# Nanobody variants against a catechol 2,3-dioxygenase-like enzyme

The nanobody covered a largely helical, alanine-rich surface of its target, a catechol 2,3-dioxygenase-like lactoylglutathione lyase family enzyme from Pseudomonadota. All structures were modelled, and binding effects were predicted from them rather than measured.

Target sequence: MLHHISFAVTDLARSIAFYDAVMAPLGFRRVWSHDSGAGYGIEDDNESFAIKQRELVQISPSGFHLAFAAPTQDAVVAFHAAALAQGGSDKGAPGLRPDYGDAYFAAFVLDPDGYWIEAVINGR

Starting nanobody: EVQLVESGGGLVQPGGSLRLSCAASGFTSRELLLGWFRQAPGQEREFVAAIIWVGDSLDYSDSAEGRFTISRDNAKNTVYLQMNSLKPEDTGVYFCARLLYDSNGRYEFVWGQGTQVTVSS

Here is the predicted structure of the unmutated complex.
């Protein structure tokens, strides 16, 4: 369904440090990087998620977030801890979210630019 | 090599208490999280409780909150899980885990061998 997503970020080096840390527990890595951007995925040069440097970043004031798939509950826990260590902000500790489903286990953070991001495993 | 050794498991009746201990030895990377997971037979490993090094915050699963307390003795490099009001659903192998920053700049869990907790009448 989705081929890839790209975020505009104000400080590429800061965002690379952040996304390197939070993507690794989920099983993703930086698959390319350049002076103005970096991509994350599984195969070299084949990103599913990218960040690119911009002077101005404008994020929807409500309702927008991006959820990354996690393979296990421990990946979700590691995502959350890594995000906090790398300058993210806590928006929901790892836990079940019964309103979304009986097996929905997720954590929520803001990235350094204020994007709402989530790691989730949904065992349905 | 980093090693984690759990202890304190056993057989207990519903409503009882147990205190789990996890002693850590050997460090090669910075620790971000130290906590507990559990696994019942035929189930995926699930989160119970953790101490997040950054900000010294404590996280609990919904099933643990209000009944379990995680704590740490830094001088002994040991983490504890006090489990009160135990239920048959708490039965499983409890694993101590720590999230480390390795020499390649990656965040990886290190797991203990586990200690069995059995709650039954």
């Amino acid at each position: 369904m989705l081929h890839h997503i790209s975020f505009a970020v104000t400080d590429l080096a800061r965002s690379i440090a952040f996304y390197d840390a939070v993507m690794a527990p989920l099983g993703f890595r930086r698959v390319w990087s350049h002076d103005s951007g970096a991509g994350y995925g599984i195969e070299d040069d084949n990103e599913s998620f990218a960040i690119k440097q911009r002077e101005l970043v404008q994020i929807s004031p409500s309702g927008f977030h991006l959820a990354f798939a996690a393979p296990t509950q421990d990946a979700v826990v590691a995502f959350h801890a890594a995000a906090l260590a790398q300058g993210g902000s806590d928006k929901g500790a790892p836990g079940l979210r019964p309103d979304y489903g009986d097996a929905y286990f997720a954590a929520f953070v803001l990235d350094p630019d204020g994007y709402w991001i989530e790691a989730v495993i949904n065992g349905r | 090599e980093v090693q984690l050794v759990e202890s304190g498991g056993g057989l207990v009746q519903p409503g009882g208490s147990l205190r789990l201990s996890c002693a850590a030895s050997g460090f090669t990377s910075r620790e971000l999280l130290l906590g507990w997971f559990r696994q019942a037979p035929g189930q995926e490993r699930e989160f119970v409780a953790a101490i997040i090094w950054v900000g010294d915050s404590l996280d609990y699963s919904d099933s643990a909150e209000g009944r379990f307390t995680i704590s740490r003795d830094n001088a002994k490099n040991t983490v504890y899980l006090q489990m009160n009001s135990l239920k048959p659903e708490d039965t499983g192998v409890y694993f101590c885990a720590r999230l480390l920053y390795d020499s390649n700049g990656r965040y990886e869990f290190v797991w203990g061998q586990g200690t069995q907790v059995t709650v039954s009448s």

Residues are numbered sequentially along each chain, not by an antibody scheme. At the start, binder loop residues L32, L33, V54, L99, Y107 and F109 lay against the target's alanines. In the framework, F37 and F47 met target V77, while R45 formed a salt bridge with target D74 and W111 rested against that aspartate.

## 1. V54W + F109V

Binder V54 in CDR2 had touched target A85, and F109 in CDR3 had covered target D74 and A78. In the prediction, these mutations seemed to hurt binding, and the starting design remained the current lead. The variant could not be placed reliably. Tryptophan may have crowded the helix, or valine may have lacked the ring's reach.

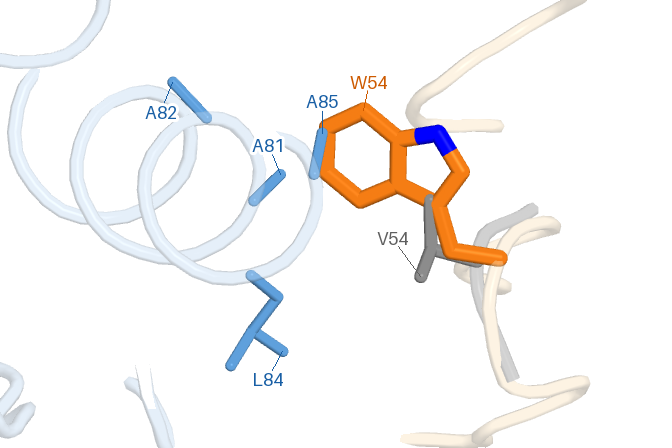
V54W is overlaid on the earlier pose, with the old side chain gray, the new one orange and target A81, A82, L84 and A85 blue. These views use one predicted model apiece and draw its polar contacts as dashes; the text follows the consensus of the predictions, so the two can differ.

## 2. L32I + F109V

Binder L32 in CDR1, which rested on target A85, was mutated along with F109. Predicted binding got worse, and neither mutation was kept. Again no dependable pose emerged. Loss of the F109 ring was common to both variants and was a plausible cause, although it was not tested alone.

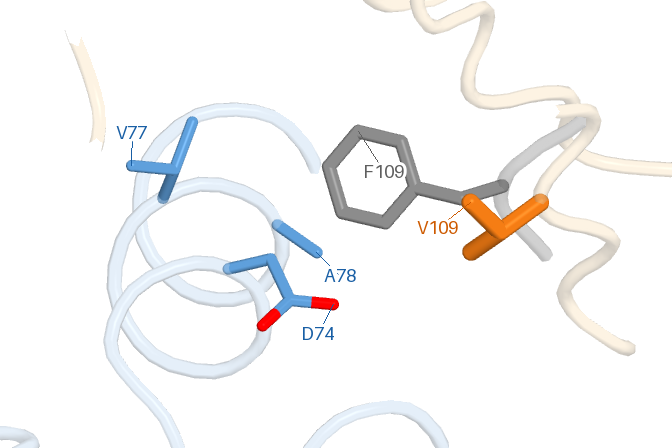
F109V is overlaid on the earlier pose beside target D74, V77 and A78.

## 3. R30S + D59N + Y101F

Binder R30 in CDR1 and Y101 in CDR3 had no consistent partners, while D59 in CDR2 grazed target H80, A93 and P94. The variant was expected to bind more avidly than the starting design and became the current lead. Contacts at the mutated positions were essentially unchanged and did not explain the gain.

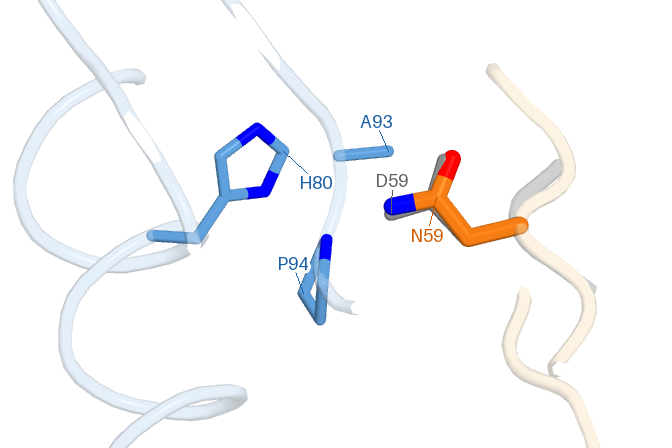
D59N is shown with target H80, A93 and P94.

## 4. V54P + N104G + G105Y

In the current lead, binder V54 lay against target L84 and A85, whereas N104 and G105 in CDR3 made no lasting contact. The mutations appeared to hurt modelled binding severely and were dropped. No pose was trustworthy. Proline restricts the backbone, and glycine permits turns that tyrosine disfavors, so either loop may have been distorted.

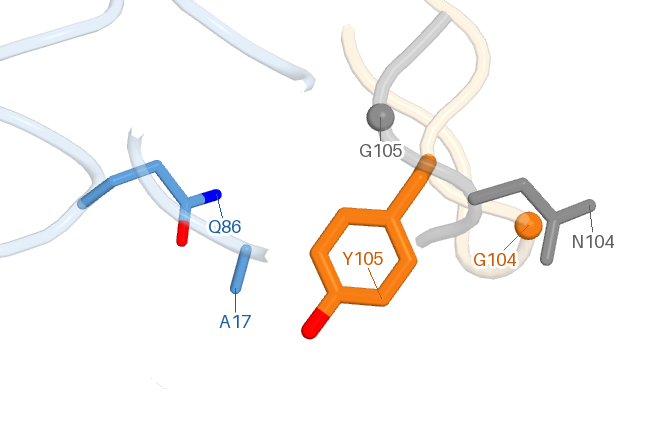
G105Y and N104G are overlaid on the earlier pose near target A17 and Q86.

## 5. S57K + N104G

Neither binder S57 in CDR2 nor N104 had engaged the target steadily. With these mutations, computed binding got better, and both were carried forward. K57 formed a salt bridge with target D90, and binder N59 gained a hydrogen bond to the backbone of target P94, while G104 remained free. The new charge pair was the likeliest explanation, though the mutations were not separated.

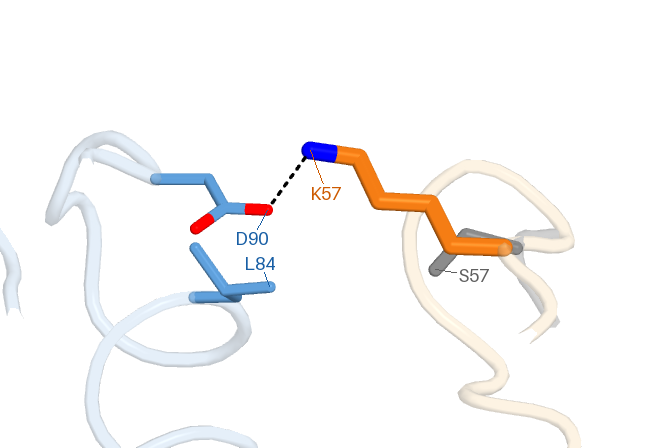
S57K is shown with target L84 and D90.

## 6. L33E + Y107I

Binder L33 in CDR1 had covered target A81, and Y107 in CDR3 had leaned on target A21 and P25. The variant was predicted to bind far less avidly than the current lead and was set aside. Its placement was uncertain. A carboxylate is costly to bury against alanine, and isoleucine may have replaced the broad aromatic ring poorly.

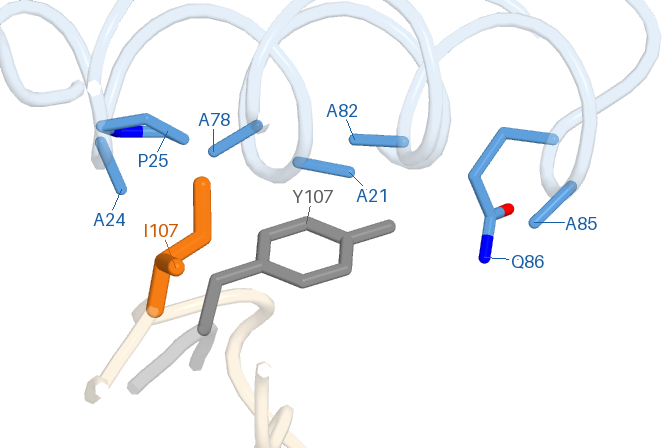
Y107I is overlaid on the earlier pose among target A21, P25, A82 and Q86.

## 7. K57W + G105R + Y107I

Binder K57 had paired with target D90, G105 had skimmed target D20, A21 and A24, and Y107 had met target A21 and P25. The combination seemed to hurt predicted binding greatly and was not kept. W57 lay on target H80 and A93, R105 found no stable partner, and I107 retained only target A21. Losing the salt bridge, the tyrosine's coverage or both probably outweighed the new tryptophan packing.

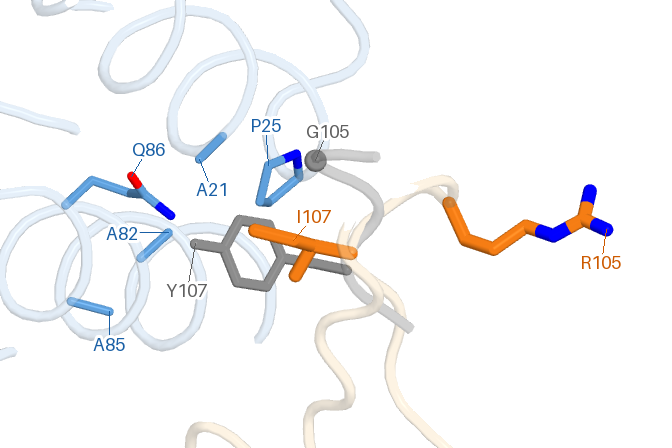
Y107I and G105R are shown with target A21, P25, A82, A85 and Q86.

## 8. L32I + N59D

Binder L32 had contacted target A82 and A85, and N59 had hydrogen-bonded to the backbone of target P94. Modelled binding got worse, so the current lead stood. I32 shifted to target A81 and A82, and D59 only brushed target H80, A93 and P94. Aspartate lacks asparagine's side-chain hydrogen-bond donor, which may have mattered in this background.

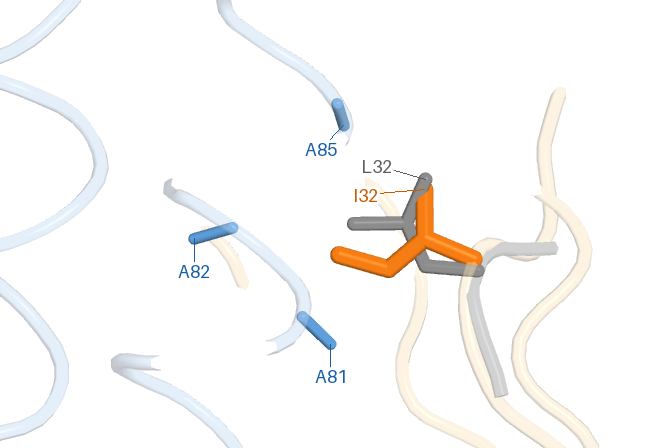
L32I is shown with target A81, A82 and A85.

## 9. L32W + K57Y + F101S

Binder L32 had sat on target A82 and A85, K57 had paired with target D90, and F101 touched target Q86 in the current lead. The variant was expected to bind much less avidly and was discarded. Without a reliable pose, possible causes included excess bulk at position 32, the missing positive charge and the lost ring.

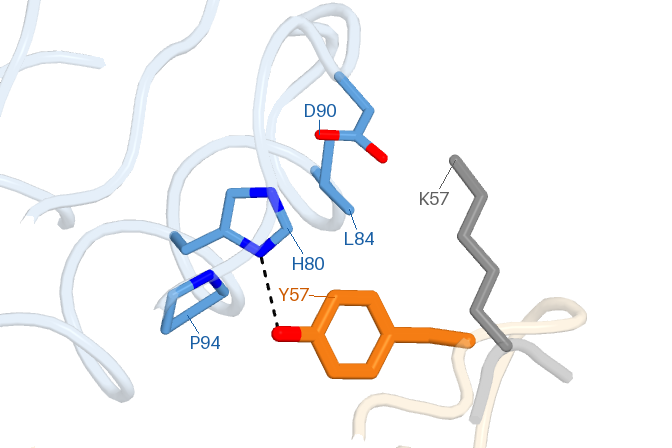
K57Y is overlaid on the earlier pose near target H80, L84, D90 and P94.

## 10. G55N + N59D

Binder G55 in CDR2 had no regular partner, while N59 bonded to the backbone of target P94. The pair appeared to hurt computed binding substantially and was not retained. N55 grazed target L84, and D59 lay close to target D90. Repulsion between the aspartates may have contributed in this pose, as may the loss of a flexible glycine.

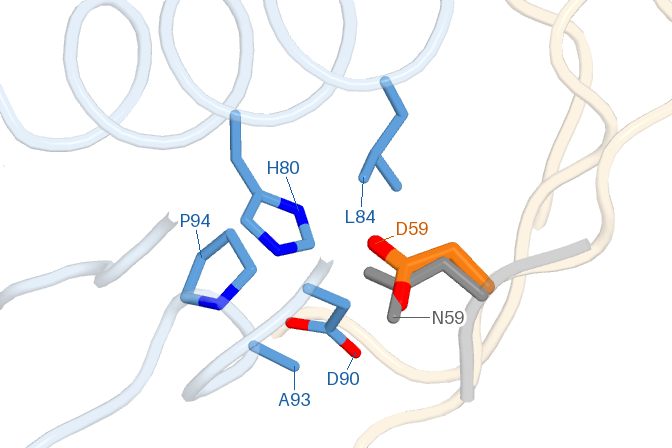
N59D is shown near target H80, L84, D90, A93 and P94, with the old binder overlaid on the new pose.

## 11. N59D + F101Y + G105N

Binder N59 had bonded to target P94, F101 had rested on target Q86, and G105 had brushed target D20, A21 and A24. Predicted binding got much worse, leaving the current lead unchanged. D59 made only glancing contact, and neither Y101 nor N105 held on to the target. Several small losses may have added up.

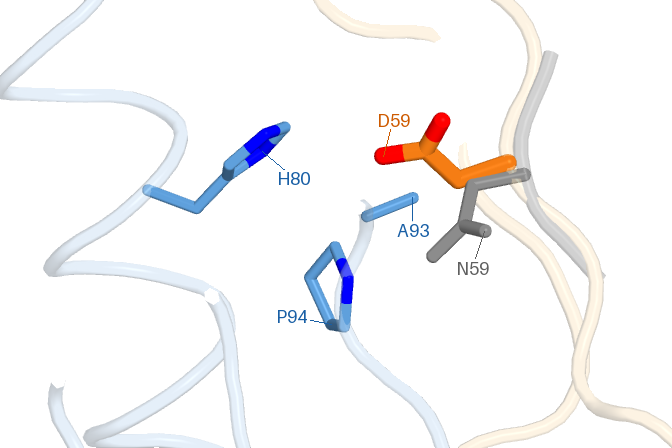
N59D is shown with target H80, A93 and P94.

## 12. V54M + K57V + F101S

Binder V54 had covered target L84 and A85, while K57 and F101 had met target D90 and Q86, respectively. The variant was predicted to bind far less avidly than the current lead and was dropped. It had no well-defined pose. Valine could not preserve the salt bridge, and the longer methionine or smaller serine may also have disturbed packing.

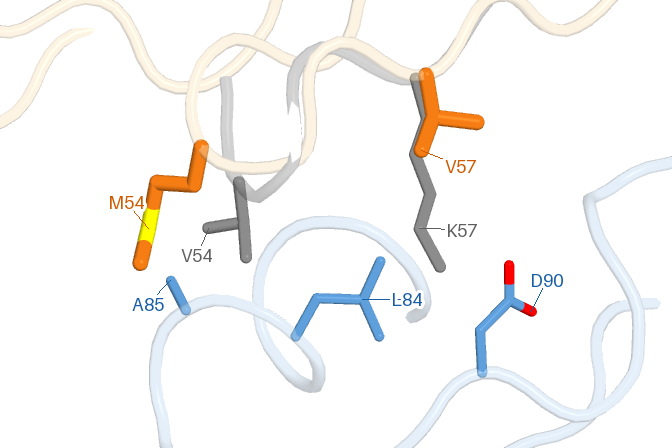
K57V and V54M are overlaid on the earlier pose beside target L84, A85 and D90.

## 13. L32V + V54S + N59D

Binder L32 and V54 had together covered target A82, L84 and A85, and N59 had bonded to target P94. The mutations seemed to hurt modelled binding badly and were rejected. V32 kept only target A85, while S54 still met target L84 and A85. D59 hydrogen-bonded to target H80 and touched A93, but approached the like-charged D90.

Elsewhere, binder I52, K57 and F101 gained packing against target L84, D90 and P25, respectively. Reduced hydrophobic coverage and charge repulsion may have outweighed these additions.

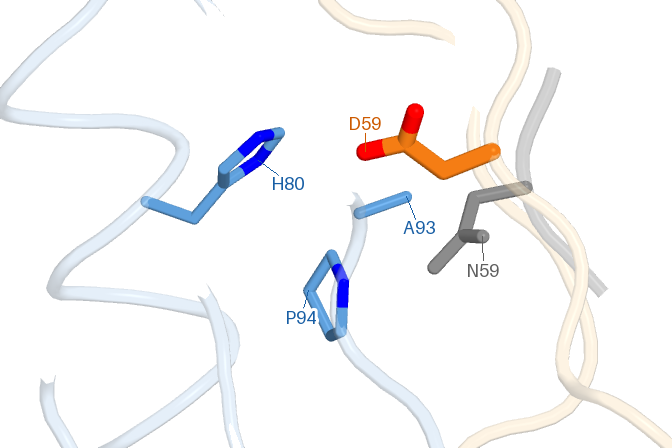
N59D is shown beside target H80, A93 and P94.

## 14. N59S + L99R + Y107L

Binder N59 had bonded to target P94, L99 in CDR3 had covered target A78, and Y107 had lain on target A21 and P25. Computed binding got far worse, and nothing was carried forward. The complex could not be modelled with confidence. A long, charged arginine probably suited the alanine surface poorly, although the other mutations could also have been responsible.

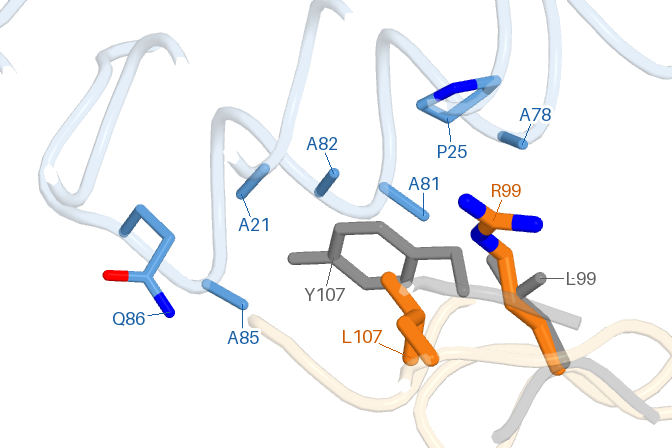
Y107L and L99R are overlaid on the earlier pose among target A21, P25, A78, A82 and Q86.

## 15. L32I + W53I + N59D

Binder L32 had touched target A82 and A85, W53 in CDR2 had no persistent contact, and N59 had bonded to target P94. The variant was expected to bind more avidly than the current lead and replaced it. I32 spanned target A81, A82 and A85, I53 had no steady partner, and D59 lost the hydrogen bond.

Only W53I distinguished this variant from variant 8, so it accounted for the reversal in that background. Its effect was presumably indirect, perhaps through the way CDR2 and the neighboring CDR1 settled on the helix.

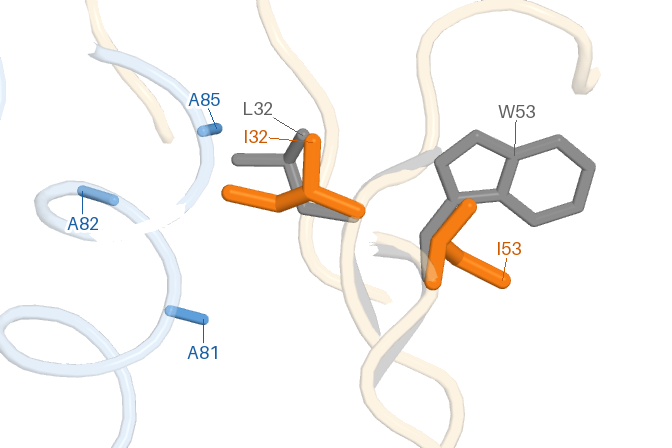
L32I and W53I are shown with target A81, A82 and A85.

## The final design and the target's preferences

Variant 15 was the best overall, with a confidently modelled interface and far better predicted binding than the start. It carried R30S + L32I + W53I + S57K + Y101F + N104G, with position 59 restored to aspartate.

Final nanobody: EVQLVESGGGLVQPGGSLRLSCAASGFTSSEILLGWFRQAPGQEREFVAAIIIVGDKLDYSDSAEGRFTISRDNAKNTVYLQMNSLKPEDTGVYFCARLLFDSGGRYEFVWGQGTQVTVSS

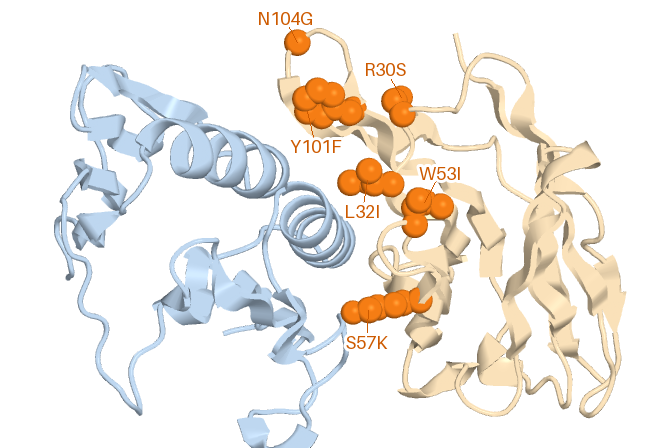
The final complex is shown with the target pale blue, the binder pale orange and side chains that differ from the start as orange spheres.

The predictions favored medium-sized aliphatic side chains at binder positions 32, 33, 54 and 99, covering the target helix from A78 to A85. They also favored keeping aromatic rings in CDR3, where Y107 lay on target A21 and A82 and hydrogen-bonded to Q86, and F109 covered target D74 and A78. Framework residues F37, F47 and W111 supplied further packing but were never varied.

Positive charge suited the target's aspartates, with binder K57 facing D90 and the unchanged R45 facing D74. Isoleucine was preferred to tryptophan at binder position 53 despite making no steady contact. The hydrogen bond from position 59 was dispensable, although reverting to aspartate ranked better only alongside W53I.

The predictions disfavored variants that put charges against the alanines, enlarged position 32, replaced V54, or removed K57 or the rings at 101, 107 and 109. Because these mutations came in combinations, their individual costs remained inferences.